Biochemist: Which surface of the target, a Clr5 domain-containing protein from Xylariales, does this 64-residue minibinder cover?

The target is MGKKSKKKDRKEGKGNEGQPSQSAKASPAIVRDWEEYFRVGDMQDWQRLMDDLGFDERFNSKTQCRKALKKVWVNIHDFLAAVKVGERPYRFRSEFELAEYTRSTHKIYPRKRLKKGSPLCSLLANILS

The starting binder is MPNVSPAAAMRLALAVASSMNQGAVDRLLREYPGITKKELKEVIEMGFDAYEAEEERRKRREAQ

The predicted pose of the binder on its target:
């Protein structure tokens, strides 16, 4: 199903044979990888996320999932890398540990690409909208 | 606007930017329980600005 025909192509090549300059930048790889992983974000996608994080229960709503995520600190780059090879993602003990790891490794998700309703800090997306 | 250091703001912003944790701002809310949503946005943006400035300085050093 999913096309791999590089949506970035639309942004990278199109503008330029002729040049409007400067279409918006192509999506960073982490954004593309996350969107391919989470897809439309229906309840089955949320349950798969919770399964990949090591929860062994069935969740009945996105709100229930979000509540459980308050106890989870993972770096999204490492999460996606672990899932691709079928390994358990590393979970930090605290926000502080995650932040220091993220600072030293530069593994961030661009805040302007956060979408409302996403597991990626949906409160921040509402604040920044 | 609460008095949040750039270092503390940076740590909050980086935790938010790397995580799917839905309570990522809870530490700030405990420290400043009267913070408004506008002030919270300003703190988070200050944190990202601090990180971006730090990153720019590192890239310049690494290019030498």
């Amino acid at each position: 199903m999913g096309k791999k025909s590089k949506k970035k192509d639309r942004k990278e090549g199109k503008g330029n044979e002729g040049q409007p300059s400067q279409s918006a930048k192509a999506s960073p790889a982490i954004v593309r990888d996350w969107e391919e992983y989470f897809r439309v974000g229906d309840m089955q996608d949320w349950q798969r996320l919770m399964d990949d994080l090591g929860f062994d229960e069935r969740f009945n709503s996105k709100t229930q999932c979000r509540k459980a995520l308050k106890k989870v600190w993972v770096n999204i780059h490492d999460f996606l890398a672990a899932v691709k090879v079928g390994e358990r993602p590393y979970r930090f003990r605290s926000e502080f540990e995650l932040a220091e790891y993220t600072r030293s490794t530069h593994k961030i998700y661009p805040r302007k690409r956060l979408k409302k309703g996403s597991p990626l800090c949906s409160l921040l997306a509402n604040i920044l909208s | 606007m609460p008095n949040v250091s750039p270092a503390a703001a940076m740590r909050l912003a980086l935790a938010v930017a790397s995580s799917m944790n839905q309570g990522a701002v809870d530490r700030l809310l405990r420290e400043y329980p009267g913070i408004t949503k506008k002030e919270l946005k300003e703190v988070i943006e200050m944190g990202f600005d601090a990180y971006e400035a730090e990153e720019e300085r590192r890239k310049r050093r690494e290019a030498q």

Structural biologist: It covers helices and loops where hydrophobic patches lie among charged side chains. All the structures and outcomes here are computed, with no experimental check.

Biochemist: The binder's Met10, in helix 1, rests against the target's Arg103. Would methionine 10 to proline mature affinity?

Structural biologist: No, it sharply erodes predicted affinity. No reliable pose emerges, possibly because proline disrupts the helix.

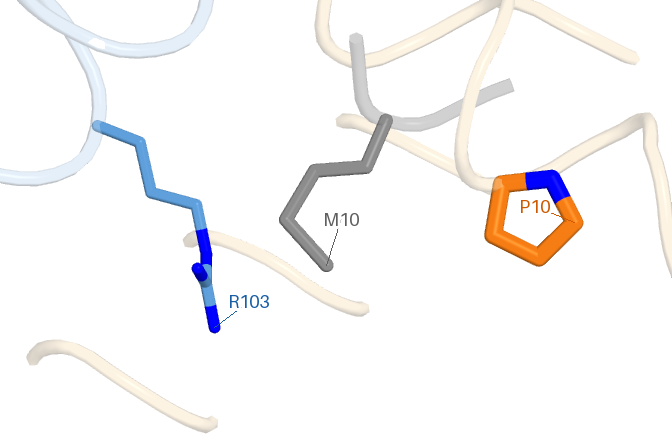
Methionine 10 to proline, overlaid on the earlier pose by target Arg103, with the old side chain gray, the new orange and target residues blue. Dashes in these pictures mark polar contacts in a single prediction; a bond that most other predictions lack is treated as absent in the text.

Biochemist: The binder's loop residue Met20 nestles among target Leu49, Leu53, Leu69, Val74, Phe79 and Pro119. Would methionine 20 to arginine beat the starting design?

Structural biologist: Probably not; it should fall far short. Its placement is uncertain, but this greasy pocket probably rejects a charge.

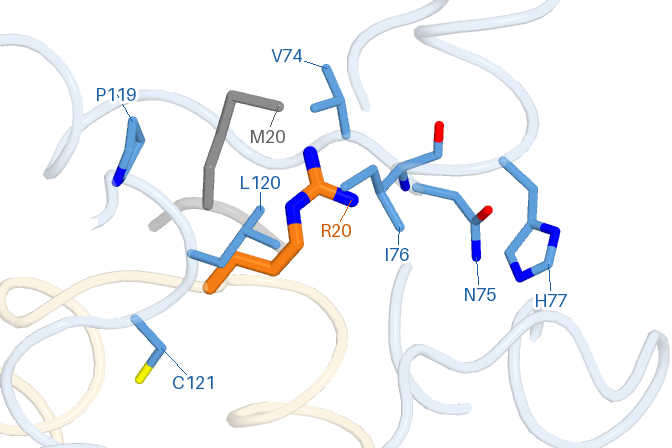
Methionine 20 to arginine, overlaid on the earlier pose by target Val74 and Pro119.

Biochemist: Phe48, in binder helix 3, lies against target Arg111. What happens to affinity with phenylalanine 48 to histidine?

Structural biologist: Predicted affinity falls, with no dependable pose. The smaller, polar ring may cover the arginine less well.

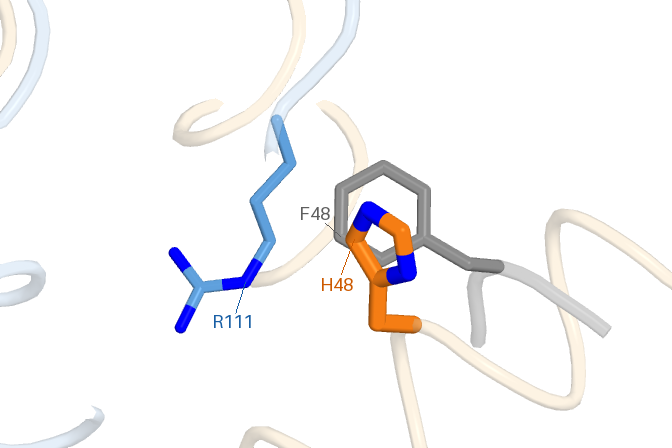
Phenylalanine 48 to histidine, beside target Arg111.

Biochemist: The binder's loop residue Ser19 grazes target Trp73, Val74, Leu98 and their neighbours. Is serine 19 to leucine affinity-maturing?

Structural biologist: No, computed affinity drops steeply. The complex is poorly defined; perhaps leucine lacks room.

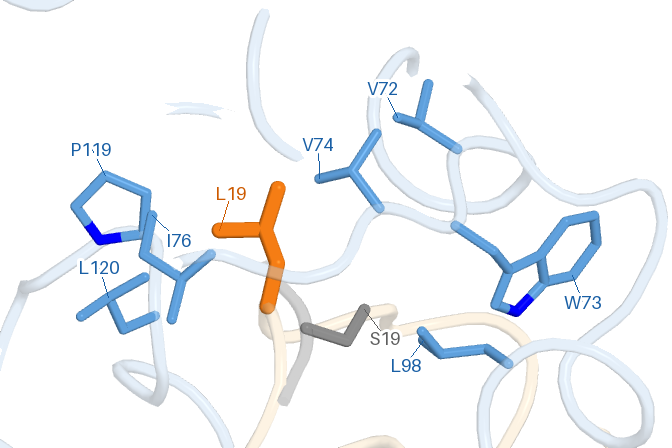
Serine 19 to leucine, near target Val74 and Leu98.

Biochemist: Ser18, in binder helix 1, hydrogen-bonds to target Thr102 and, backbone to backbone, Ile76. Would serine 18 to tyrosine bind better?

Structural biologist: Probably not; it is predicted to fall short. No clear pose results, and the ring plausibly crowds a site suited to a small hydroxyl.

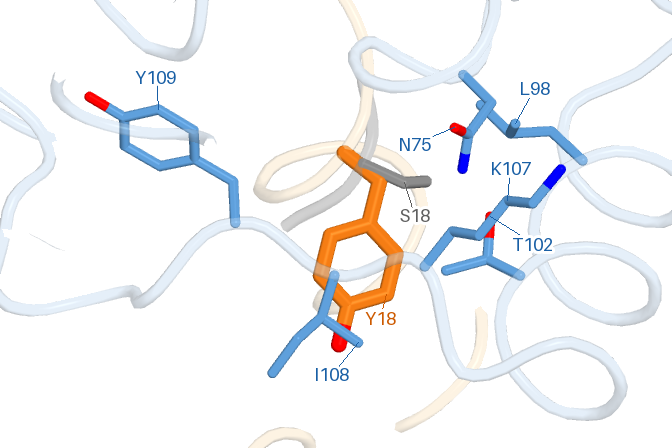
Serine 18 to tyrosine, near target Thr102 and Tyr109.

Biochemist: Tyr51, in binder helix 3, hydrogen-bonds to target His106 and leans on Ile108. What does tyrosine 51 to aspartate do?

Structural biologist: Modelled affinity falls, and the binder's position becomes doubtful. Aspartate probably cannot span both partners.

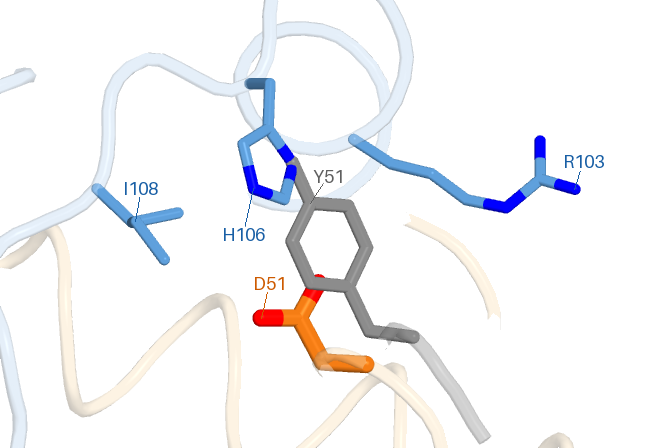
Tyrosine 51 to aspartate, near target His106 and Ile108.

Biochemist: Back at the binder's contact with target Arg111, would phenylalanine 48 to methionine mature affinity?

Structural biologist: No, it erodes predicted affinity. Methionine still meets Arg111, but among other shifts, binder Glu45 leaves target Leu128. A flat hydrophobic ring may suit the arginine better.

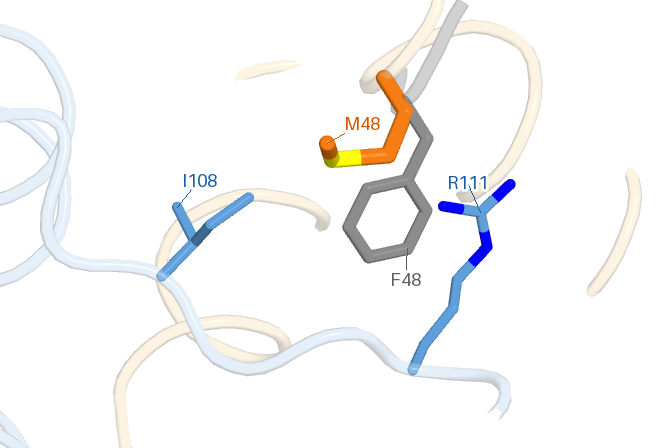
Phenylalanine 48 to methionine, near target Ile108 and Arg111.

Biochemist: Would methionine 10 to tyrosine, where the binder meets target Arg103, outdo the best design so far?

Structural biologist: Probably not; it is expected to trail badly. Without a trustworthy pose, I can only suggest that flexible methionine fits where a rigid ring cannot.

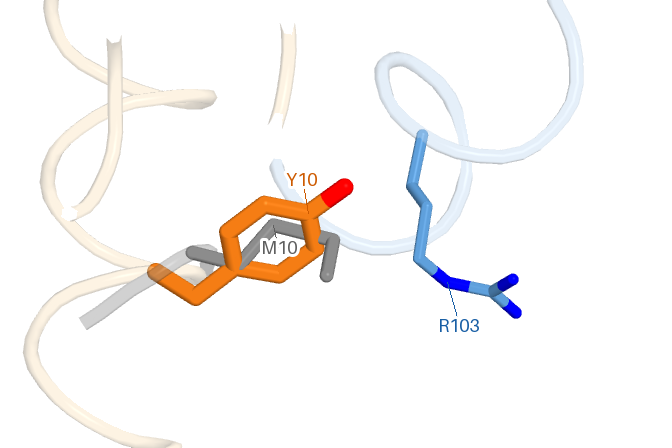
Methionine 10 to tyrosine, beside target Arg103.

Biochemist: What happens with tyrosine 51 to lysine, replacing the binder's ring against target His106 and Ile108?

Structural biologist: Predicted affinity plunges, leaving no convincing arrangement. Both charges fare poorly, suggesting that tyrosine's ring and hydroxyl matter.

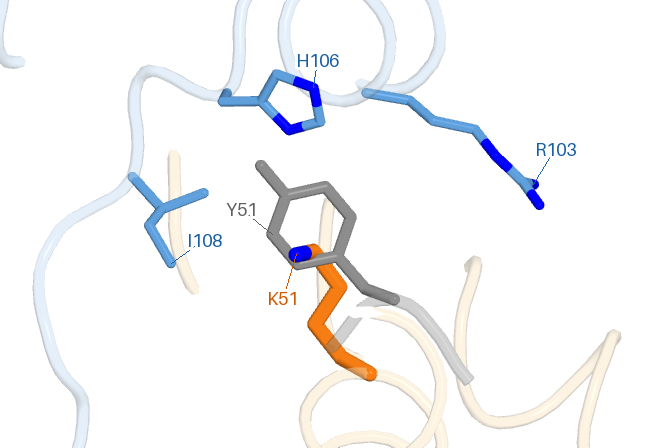
Tyrosine 51 to lysine, near target Arg103 and His106.

Biochemist: The binder's loop residue Asn21 hydrogen-bonds to the target backbone at Leu69, Lys70 and Val72, and touches Lys70 and Trp73. Would asparagine 21 to aspartate count as maturation?

Structural biologist: No, computed affinity declines. Aspartate touches and hydrogen-bonds to Trp73 but loses those backbone bonds, probably because its side chain cannot donate to carbonyls. Nearby target Glu95 may also repel it.

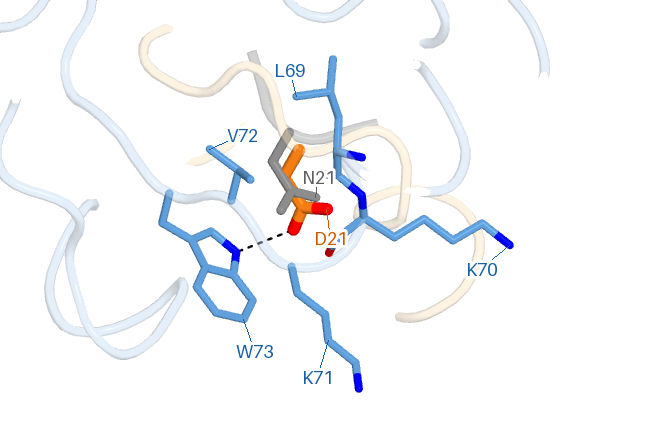
Asparagine 21 to aspartate, near target Lys70 and Trp73.

Biochemist: If built, would phenylalanine 48 to proline, at the binder's contact with target Arg111, come out ahead?

Structural biologist: Probably not; predicted binding is far weaker, with no settled pose. Proline removes the ring and likely distorts helix 3.

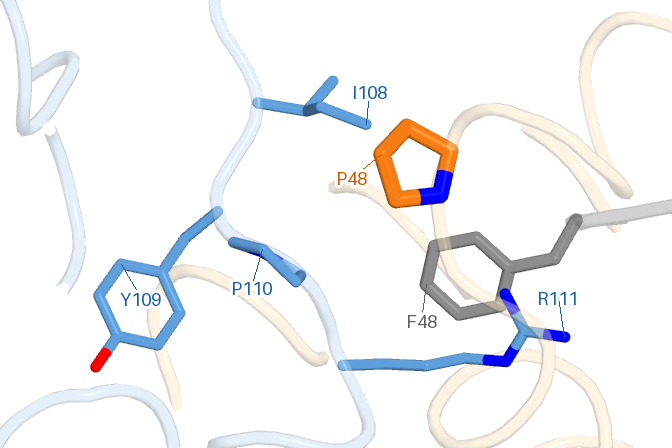
Phenylalanine 48 to proline, overlaid on the earlier pose by target Arg111.

Biochemist: Val25, in binder helix 2, touches target Leu123. How does affinity respond to valine 25 to isoleucine?

Structural biologist: Predicted affinity rises greatly, so this mutation is carried forward. Isoleucine reaches target Cys121 as well as Leu123, its extra carbon probably filling hydrophobic space. Binder Met20 gains target Trp34, binder Ala24 meets target Glu95, and binder Lys37 bonds to the target's Asn126 backbone, though binder Gln22 loses target Arg66 and Pro119.

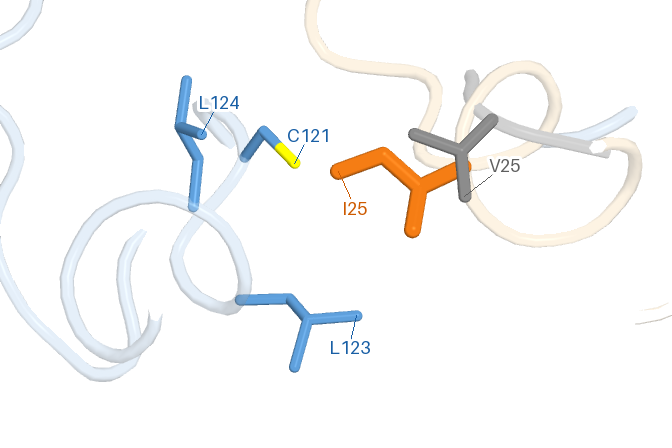
Valine 25 to isoleucine, near target Cys121 and Leu123.

Biochemist: In that design, Lys41 of binder helix 3 lies along target Ile127 and Leu128. Would lysine 41 to tyrosine mature affinity?

Structural biologist: No, it severely erodes modelled affinity. Tyrosine keeps both partners, so local contacts don't explain it. Losses elsewhere, including binder Met20 against target Trp34, may contribute.

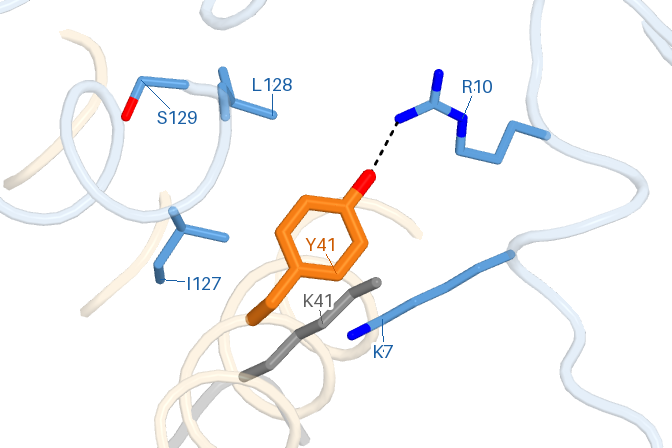
Lysine 41 to tyrosine, near target Ile127 and Leu128.

Biochemist: Binder Tyr51 now rests on target Arg103 while bonding to His106. Would tyrosine 51 to glycine beat the best design so far?

Structural biologist: Probably not; it should lag far behind. No credible pose appears. Glycine removes the side chain and may loosen the helix too.

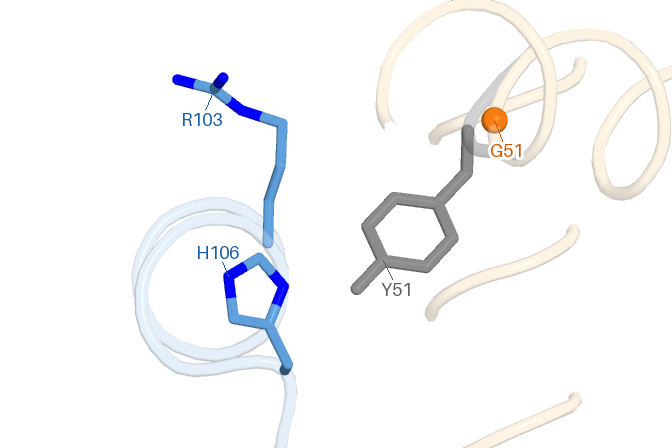
Tyrosine 51 to glycine, overlaid on the earlier pose by target Arg103 and His106.

Biochemist: What follows from serine 19 to isoleucine, where the binder brushes target Trp73, Val74 and Leu98?

Structural biologist: Computed affinity falls sharply. Isoleucine makes only glancing contacts, while neighbouring binder Met20 trades target Leu53 for Leu120. As with leucine, bulk may disturb the loop's fit.

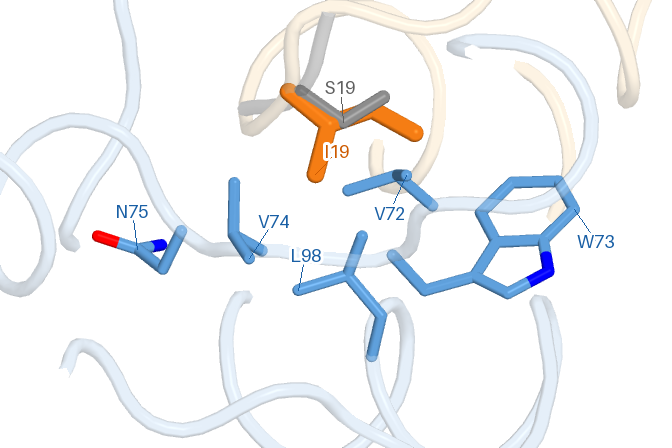
Serine 19 to isoleucine, near target Val74 and Asn75.

Biochemist: Arg11, in binder helix 1, sits against target Phe96 and Ala99. Is arginine 11 to leucine a maturing mutation?

Structural biologist: No, predicted affinity stays flat, and arginine is retained. Leucine keeps both contacts and adds target Glu100, suggesting that packing matters more than charge here.

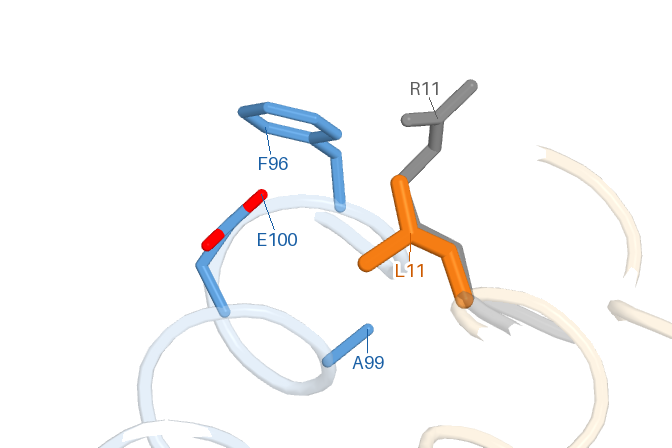
Arginine 11 to leucine, near target Phe96, Ala99 and Glu100.

Biochemist: Leu40, in binder helix 3, contacts target Ile127. Would the leucine 40 to isoleucine variant bind more tightly?

Structural biologist: Probably not; they are predicted to be about even, so leucine stays. Isoleucine also reaches Ile127, and apparently either shape serves.

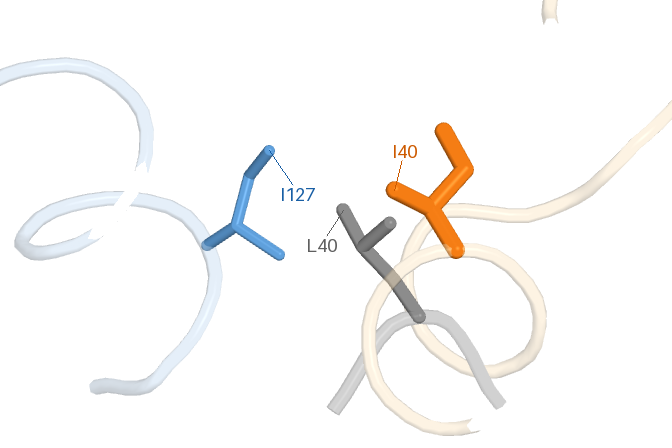
Leucine 40 to isoleucine, beside target Ile127.

Biochemist: Leu12, in binder helix 1, only skims target Glu95. What happens with leucine 12 to lysine?

Structural biologist: Expected affinity falls steeply, and the pose is unresolved. So faint a contact hardly explains that; leucine may instead support the binder's own fold.

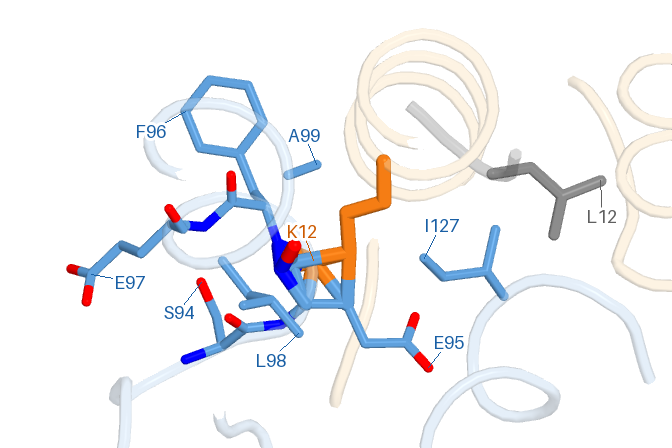
Leucine 12 to lysine, near target Glu95 and Phe96.

Biochemist: Would asparagine 21 to serine mature affinity, where the binder bonds to the backbone of target Leu69, Lys70 and Val72?

Structural biologist: Yes, predicted affinity improves, and the mutation is kept. Serine gives up the Val72 bond but holds the others and still touches Lys70 and Trp73. Binder Asp26 now meets target Lys70, so the smaller side chain may let this region settle closer.

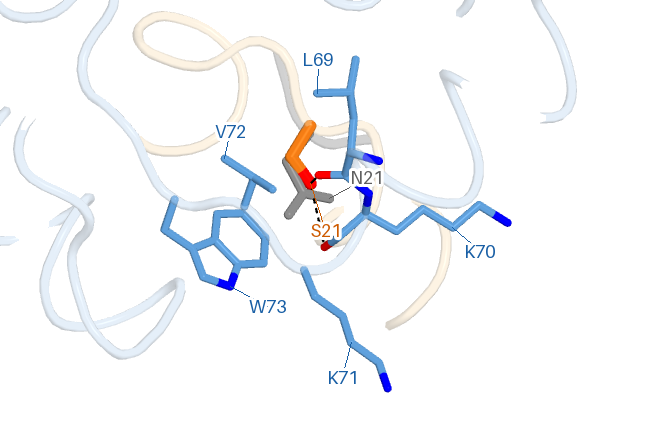
Asparagine 21 to serine, near target Leu69, Lys70 and Trp73.

Biochemist: Which design is best overall?

Structural biologist: The one combining valine 25 to isoleucine with asparagine 21 to serine, predicted to bind far better than the start, with a confidently modelled interface.

Its sequence is MPNVSPAAAMRLALAVASSMSQGAIDRLLREYPGITKKELKEVIEMGFDAYEAEEERRKRREAQ

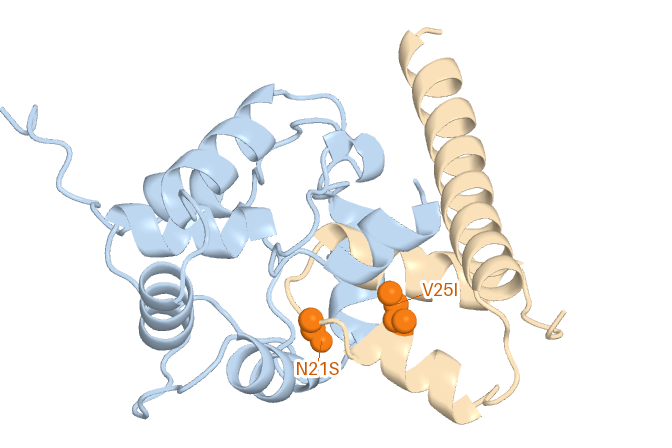
The final complex, with the target pale blue, the binder pale orange and the mutated side chains as orange spheres.

Biochemist: What does this target want from a binder?

Structural biologist: The predictions favor hydrophobic side chains that fit closely: binder Met20 in the target pocket lined by Trp34, Leu49 and Phe79, and binder Ile25 against target Cys121 and Leu123. They favor small residues at binder positions 18, 19 and 21, the last able to donate hydrogen bonds to the target backbone.

They also favor keeping binder Met10, Phe48 and Tyr51 against target Arg103, Arg111 and His106 respectively, along with the binder's Leu12 and Lys41. Modelled salt bridges to target Lys70, Glu95, Arg103 and Arg111 complete the interface, though no variant tests them directly. Binder positions 11 and 40 tolerate the aliphatic swaps tried. Avoid proline or glycine at the helical contacts, charge at 12, 20 or 51, aspartate at 21, and bulk at 18 or 19.